Biochemist: The target is an HTH cro/C1-type domain-containing protein from Actinomycetes.

Target sequence: MQNNHINRRKAFGARLRALRTTAGLTQERLAERAGFDRSFYVEVEHGKHSLLLDRVFDLADALDVDIVELFSSPEHN

Starting nanobody, numbered sequentially along its chain: QVQLVESGGGLVQSGDSLRLSCTASGRILITFLNGWYRQAPGKRRELVADITPVGIKYYADSVKGRFTISRDNTKDTVYLQMNSLKPEDTAVYYCNATPIGSDTQYWGKGTQVTVSS

In silico complex, binder last:
């Protein structure tokens, strides 16, 4: 496993968590919306998995955001 | 200590409409994630629709375009408008309310919806 991908997945997981909490969703409910197993989804937020592209779109749809939001850094904070 | 009461279920014909209501004791629905689940005989309970405190709605693919979730905060009531009902919509429908940031979920006792062909 390449070390820079671990950091990329952790950054993605942190951004995903921020978007989810802003939307007012629990981990369980977002997993249900997106068709994820709940325990697997929790691991995704912790950067434990590399996702297929379709699964990333499923998350964006479940959050009702443009997919680019999952890869954006916060501008202020 | 939250009680949820569903109403509006019944027996209808294919193509009919029903409106389910879920009323909470106390004023808690404003800050909660509110949802409708259903469970048909021999099937797992599935999320049908939900609405977040900020108003972001979700619908299962099987009901998109036919069902509409809404919330009336002045009555602490969540609605599910079910149009163009099909026999496959036959199930017990449960209201769910989940506080933000909590693993606690509140469930109603369910209301039966039966759609005959």
């Amino acid at each position: 496993m390449q070390n820079n991908h671990i950091n990329r997945r952790k950054a993605f997981g942190a951004r995903l968590r921020a978007l989810r909490t802003t939307a007012g969703l629990t981990q369980e409910r977002l997993a249900e919306r997106a068709g994820f197993d709940r325990s697997f989804y929790v691991e995704v937020e912790h950067g434990k998995h590399s996702l297929l592209l379709d699964r990333v779109f499923d998350l964006a749809d479940a959050l009702d955001v443009d997919i680019v939001e999952l890869f954006s850094s916060p501008e202020h904070n | 200590q939250v009680q949820l009461v569903e109403s509006g279920g019944g027996l209808v014909q294919s193509g009919d409409s029903l409106r389910l209501s879920c009323t909470a004791s106390g004023r808690i629905l404003i800050t909660f994630l509110n949802g409708w689940y259903r469970q048909a005989p021999g099937k797992r309970r599935e999320l049908v629709a939900d609405i977040t405190p900020v108003g972001i709605k979700y619908y299962a693919d099987s009901v998109k375009g036919r069902f509409t979730i809404s919330r009336d905060n002045t009555k602490d009531t969540v609605y599910l408008q079910m149009n163009s009902l099909k026999p496959e919509d036959t199930a017990v429908y449960y209201c769910n309310a989940t506080p933000i940031g909590s693993d606690t979920q509140y469930w109603g006792k369910g209301t039966q919806v039966t759609v005959s062909s």

Structural biologist: The structures and effects on binding are all computed estimates, untested by experiment.

Biochemist: Does D50T/P53V make this binder stickier to the target?

Structural biologist: No, it is predicted to be less sticky. In the binder's CDR2, D50 forms salt bridges with the target's R29 and R33, while P53 rests against target G24. Threonine removes the charge and valine frees the backbone that proline restrains. Either could matter, and the variant has no reliable placement on the target.

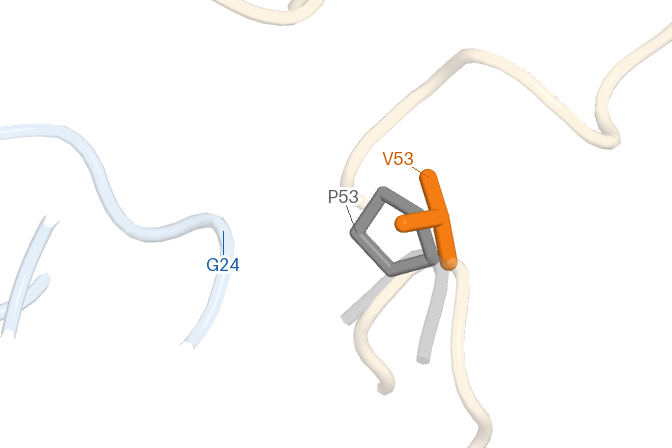
P53V near target G24, overlaid on the earlier pose, with the old side chain gray, the new one orange and target residues blue. Only one of the repeated predictions is pictured each time, with dashes for its possible hydrogen bonds; the discussion ignores those that don't recur across predictions.

Biochemist: Does I30S/Y58F make it a weaker binder?

Structural biologist: Not weaker; stronger, in the prediction, so this becomes the best design so far. Binder position 30, in CDR1, makes no lasting contact either way. In CDR2, F58 lies against target R33 as tyrosine did, suggesting that the ring suffices without its hydroxyl. The contacts don't explain the gain.

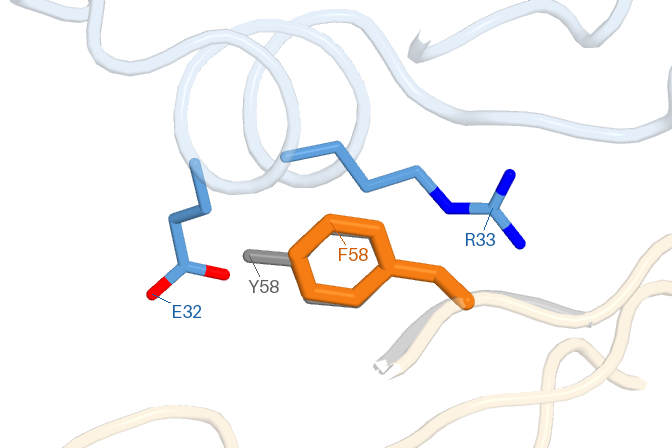
Y58F with target E32 and R33.

Biochemist: Does G35F/D50G/I100N cost us anything in binding?

Structural biologist: Yes, a lot of predicted binding is lost, and the docking becomes uncertain. Binder G35, in CDR1, only grazes target R29, so a ring may crowd that spot. D50G removes the acid facing the arginines, and I100N makes a CDR3 side chain polar where it leaned on target G24.

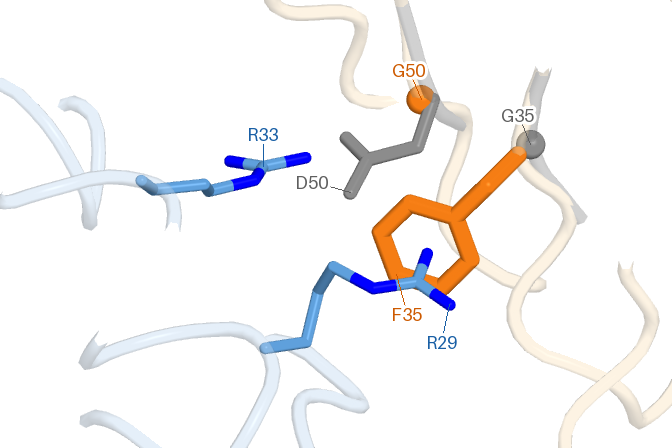
D50G and G35F near target R29 and R33, overlaid on the earlier pose.

Biochemist: Give me a verdict on N34T/I100V: tighter, looser or the same?

Structural biologist: Tighter, as modeled, and we carry both mutations forward. In CDR1, binder N34 brushed target R29, whereas T34 has no persistent contact. V100 stays nonpolar but touches target G24 more lightly than isoleucine did. Neither adds a contact, so the reason for the gain is unclear.

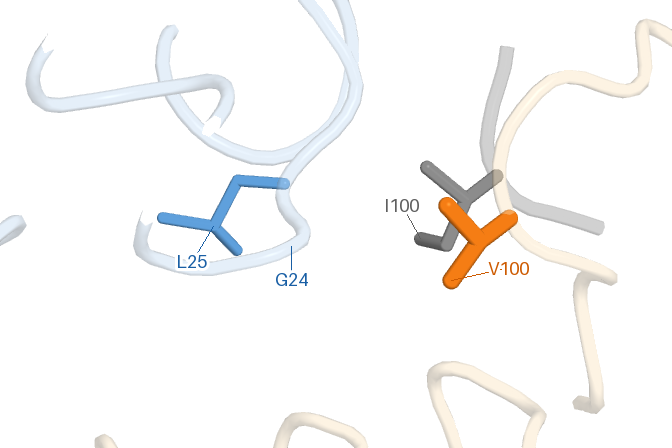
I100V with target G24 and L25.

Biochemist: Would D50Y/F58V/N96Q hurt the binder's grip?

Structural biologist: Yes, it is expected to weaken binding greatly, with no dependable pose. The binder gives up D50's charge and F58's ring, and lengthens N96, the CDR3 residue that hydrogen-bonds to target R29. All these changes disturb partners of the target's helical arginines, so I can't single one out.

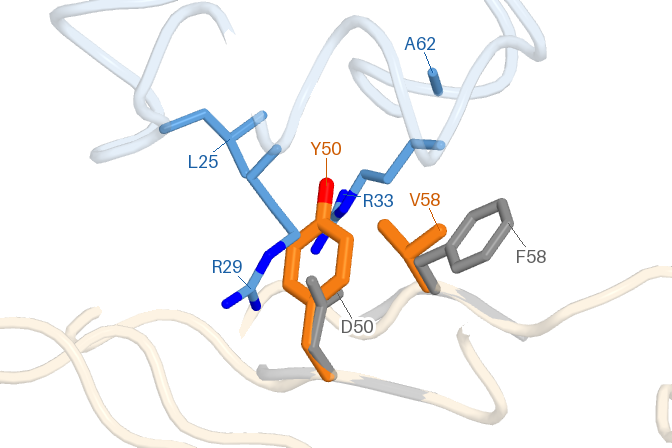
D50Y and F58V near target L25, R29, R33 and A62, overlaid on the earlier pose.

Biochemist: Is the binder any stickier with L33P/I51L/T52D?

Structural biologist: No, far less sticky in the prediction, and its position is unresolved. Binder L33, in CDR1, nestles against target L25 and R29. In CDR2, T52 hydrogen-bonds to the backbone of target A23 and packs against A23 and L25, while I51 just skims R33. Proline may distort CDR1, and aspartate may put charge on a largely nonpolar patch.

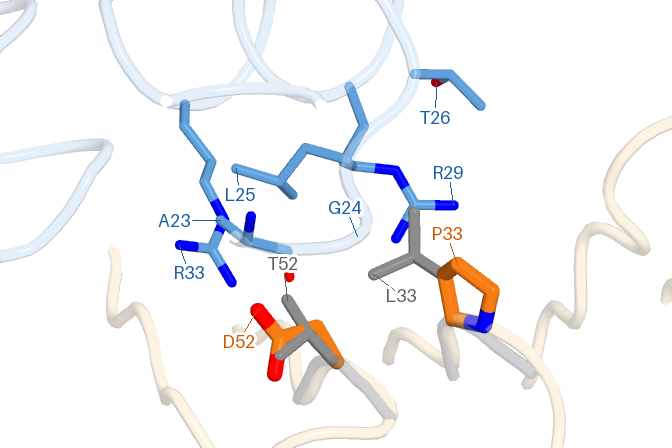
T52D and L33P near target A23 to T26, R29 and R33, overlaid on the earlier pose.

Biochemist: I wonder whether L33Y/T98L makes it a weaker binder.

Structural biologist: Yes, much weaker by prediction, without a convincing pose. Binder T98, in CDR3, lightly touches target T26 and R29, close to where binder L33 sits. Both mutations add bulk, which may overfill the space beside R29.

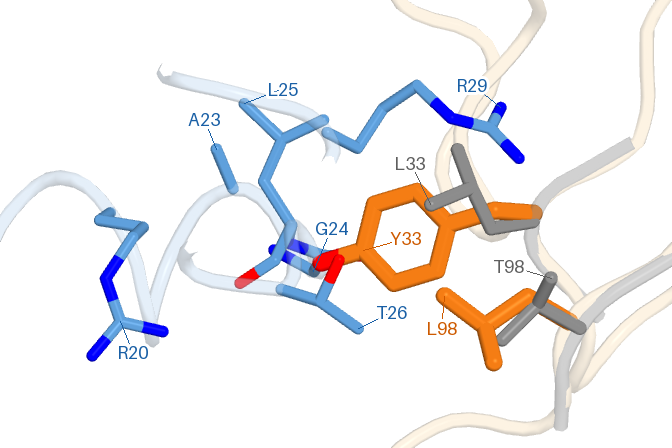
L33Y and T98L near target R20, A23 to T26 and R29, overlaid on the earlier pose.

Biochemist: Is there a binding cost to V54Y/K57Y/F58I?

Structural biologist: Yes, a large predicted cost, and no clear docking. All three are in CDR2, where V54 meets target A23 and K57 grazes target R33. Tyrosine may be too big for valine's place, and isoleucine lacks the flat face that F58 offers the arginine.

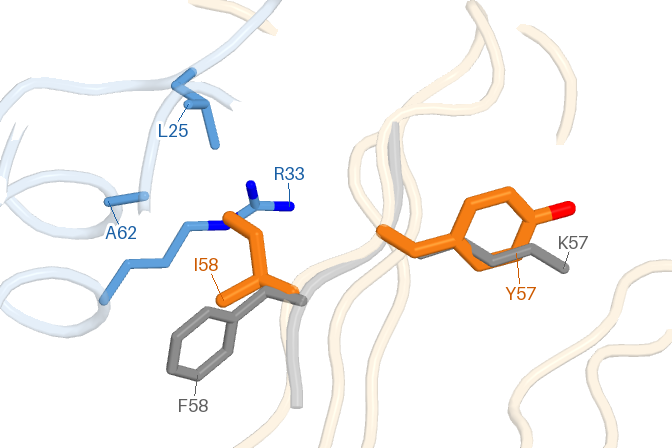
F58I and K57Y near target L25, R33 and A62, overlaid on the earlier pose.

Biochemist: And D50P/T52V/F58V: tighter, looser or the same?

Structural biologist: Far looser, the models say, with no trustworthy placement. Valine resembles binder T52 in shape but has no hydroxyl to offer the backbone of target A23. The acid and ring facing target R33 also go, so the causes can't be separated.

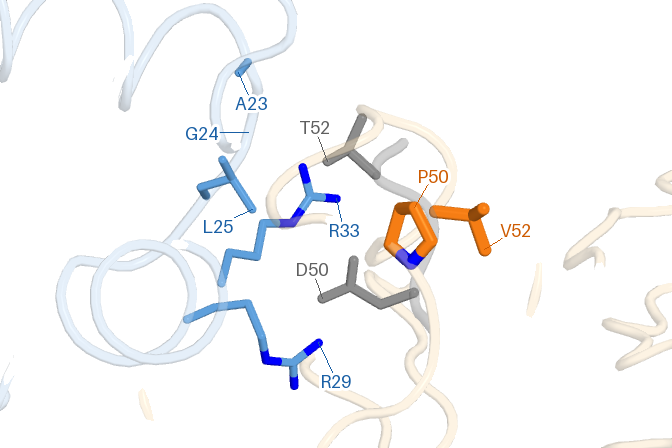
T52V and D50P near target A23 to L25, R29 and R33, overlaid on the earlier pose.

Biochemist: Would I56V/N96F hurt its hold on the target?

Structural biologist: Yes, severely in the prediction, and the pose is in doubt. Binder I56, in CDR2, packs against target A23 and hydrogen-bonds through its backbone to R33. Valine could keep that bond, whereas phenylalanine cannot replace N96's bond to target R29. I suspect N96F more, though it isn't tried alone.

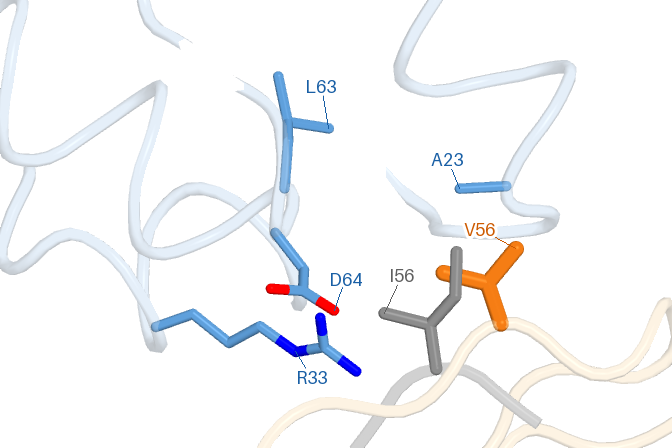
I56V with target A23, R33, L63 and D64.

Biochemist: Does D50N/K57L make the binder stickier?

Structural biologist: No, its computed stickiness falls sharply, leaving no reliable pose. Asparagine keeps the size of binder D50 but cannot form salt bridges with target R29 and R33. Since binder K57 makes only a glancing contact, the lost charge is the likelier cause, though K57L may contribute.

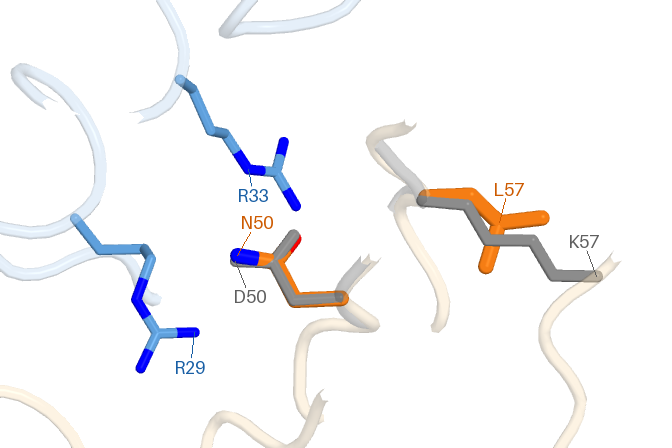
D50N and K57L near target R29 and R33, overlaid on the earlier pose.

Biochemist: Can you tell me whether F32L/T98V/S102T weakens binding?

Structural biologist: It is predicted to strengthen it, giving a new best design so far. Binder position 32, in CDR1, still has no regular contact. In CDR3, V98 keeps threonine's size and its light touch on target T26 and R29, while T102 now brushes T26. A snugger edge is plausible, but these small differences don't settle the cause.

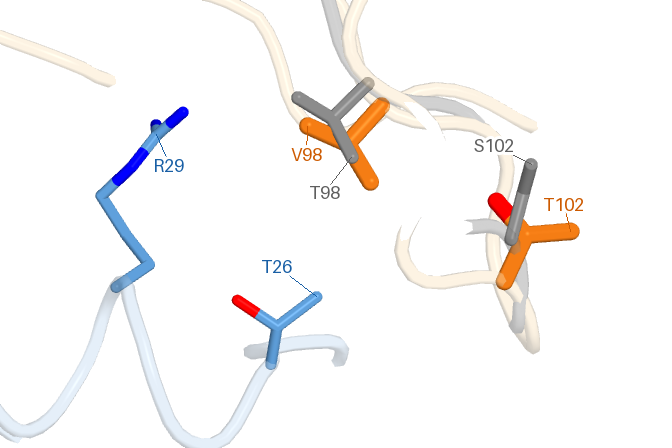
T98V and S102T with target T26 and R29.

Biochemist: Do we lose any binding with T52E/F58I?

Structural biologist: Yes, the modeled loss is large, and the docking is unsettled. Glutamate brings length and charge where the compact binder T52 fits against target A23 and L25. Isoleucine also removes the ring beside target R33, and either change could be responsible.

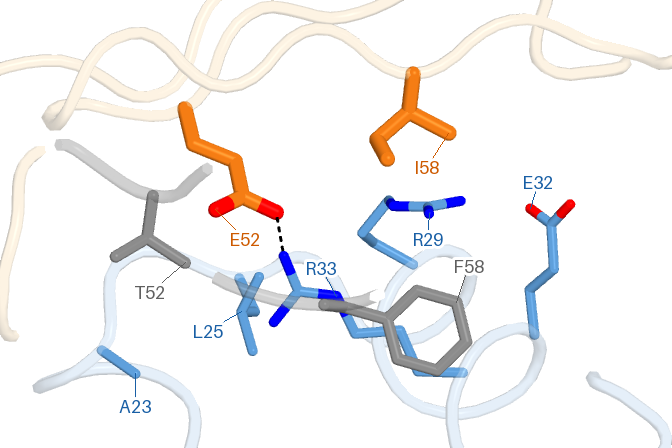
T52E and F58I with target A23, L25, R29, E32 and R33.

Biochemist: What's the verdict on I56Y/F58S/N96Y?

Structural biologist: Much looser, by prediction, with no credible pose. Binder I56 now lies against target D64 as well as A23, and tyrosine may not fit there. Serine offers target R33 little surface, and tyrosine at binder position 96 probably cannot reproduce asparagine's short reach to target R29.

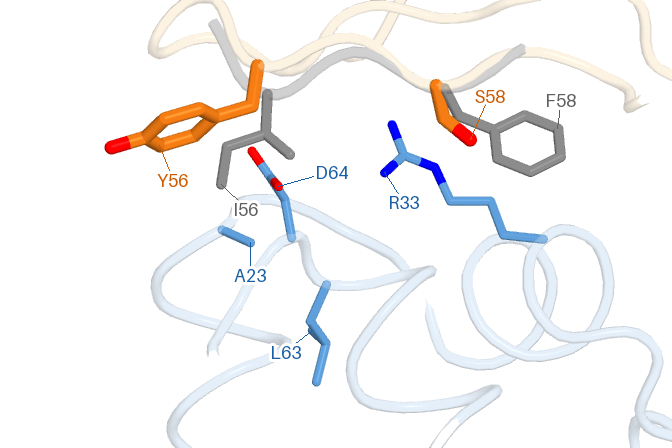
I56Y and F58S near target A23, R33, L63 and D64, overlaid on the earlier pose.

Biochemist: Would T102W/D103G hurt the grip?

Structural biologist: Yes, predicted binding weakens greatly, and no placement is secure. Both CDR3 residues only skim target T26, so lost contacts hardly explain it. Tryptophan's bulk, glycine's flexibility or the missing charge might unsettle the loop.

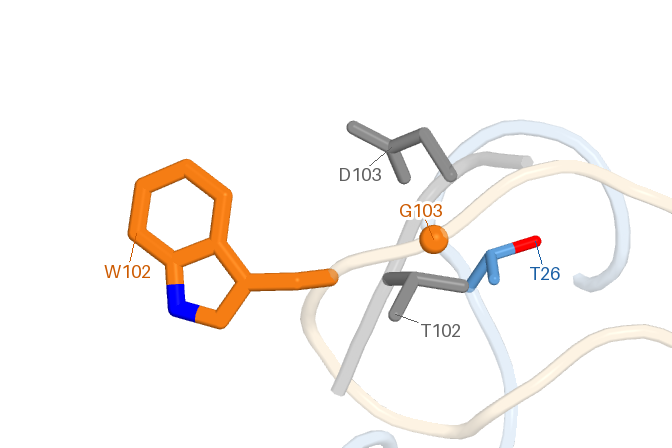
T102W and D103G with target T26.

Biochemist: Does I51T/I56R give us a stickier binder?

Structural biologist: No, a less sticky one in the model. Binder R56 gains a salt bridge and a hydrogen bond with target D64, and framework residue L47 now packs against target R33. But position 56 loses its backbone bond to R33, T51 no longer brushes that arginine, and binder T52, V54 and R56 all let go of target A23. The new charge pair apparently fails to repay those losses.

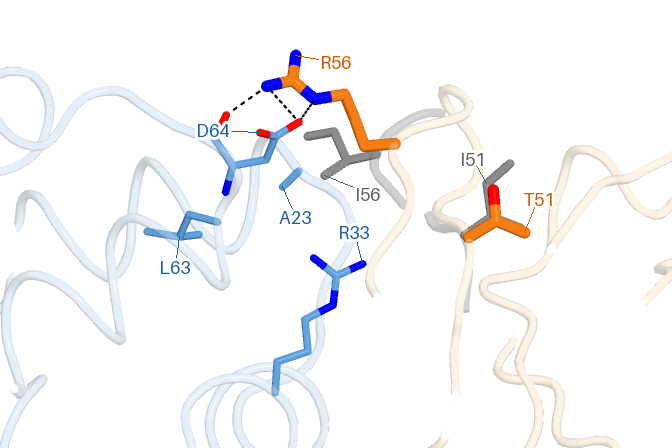
I56R and I51T with target A23, R33, L63 and D64.

Biochemist: I was wondering whether I28A/P99D/D103E makes a weaker binder.

Structural biologist: A stronger one is predicted, and it becomes the best design so far. Binder positions 28 in CDR1 and 99 in CDR3 have no lasting contact before or after. E103 still grazes target T26 and now just reaches R38, a suitable neighbor for an acid. Binder T52 also gains packing on target G24, and V100 on G24 and T26. The loops may seat better, but no single mutation can take the credit.

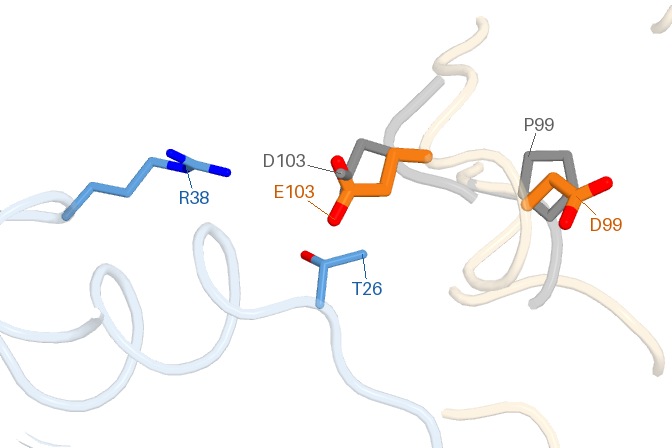
D103E and P99D with target T26 and R38.

Biochemist: Does T52Y/V54W/Q105K cost us any binding?

Structural biologist: Yes, heavily in the prediction, with no dependable docking. Large rings replace small binder side chains beside target A23 and probably crowd it. In CDR3, Q105 hydrogen-bonds to target E28. Lysine could in principle pair with that acid, but its own effect is hidden here.

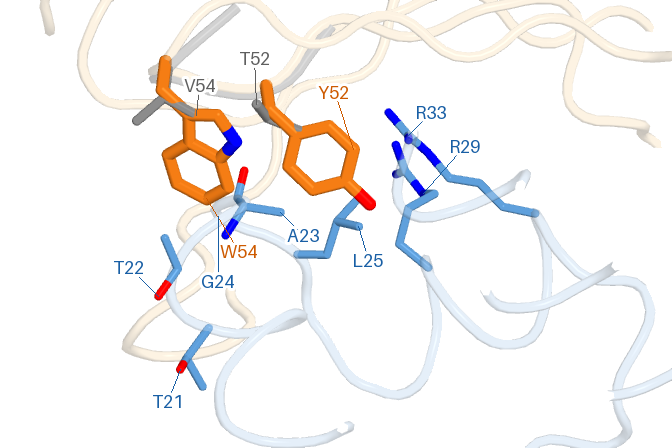
T52Y and V54W near target T21 to L25, R29 and R33, overlaid on the earlier pose.

Biochemist: Tighter, looser or the same for L33F/I51L/F58V?

Structural biologist: Far looser, as computed, and the pose is uncertain. Phenylalanine may be too broad for binder L33's place against target L25 and R29. I51L alters a marginal contact with target R33, and F58V removes the ring beside it, as in other variants that fare badly.

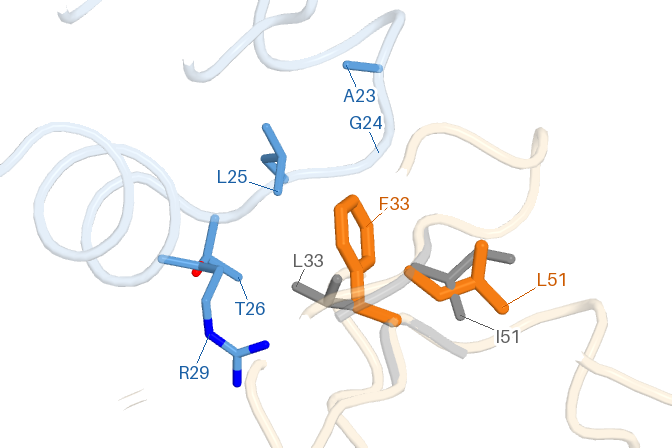
L33F and I51L near target A23 to T26 and R29, overlaid on the earlier pose.

Biochemist: Which design is best overall?

Structural biologist: The one from the I28A/P99D/D103E round, which also carries I30S/Y58F, N34T/I100V and F32L/T98V/S102T. Its predicted binding is far better than the starting design's, and its interface is modeled with confidence.

Final sequence: QVQLVESGGGLVQSGDSLRLSCTASGRALSTLLTGWYRQAPGKRRELVADITPVGIKFYADSVKGRFTISRDNTKDTVYLQMNSLKPEDTAVYYCNAVDVGTETQYWGKGTQVTVSS

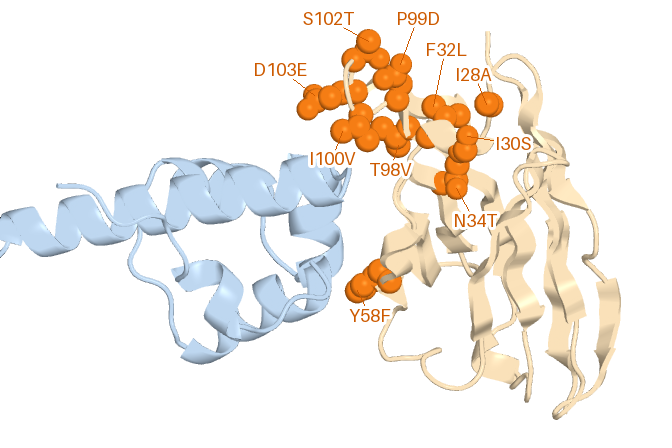
The whole final complex, with the target pale blue, the binder pale orange and side chains that differ from the start as orange spheres.

Biochemist: So what does this target want from a binder?

Structural biologist: The predictions favor a binder that surrounds the target's helical R29 and R33. That means an acid at binder position 50 to pair with both, an aromatic ring at 58 against R33, and a small hydrogen-bonding side chain, N96, at R29. In the framework, Y37 hydrogen-bonds to target R29 and E32, and L47 packs alongside. Binder Q105 adds a hydrogen bond to target E28.

The target's stretch from A23 to T26 appears to suit compact, mostly nonpolar partners: binder L33, P53, V54, I56 and V100, with T52 bonding to the backbone of A23.

The predictions argue against removing the charge at binder position 50 or the ring at 58, putting bulky rings at 33, 52, 54 or 96, and trading the A23 contacts for a salt bridge to target D64. Because mutations always come in groups, these are inferences from recurring patterns. The predicted gains come from keeping the central contacts and making modest changes around them.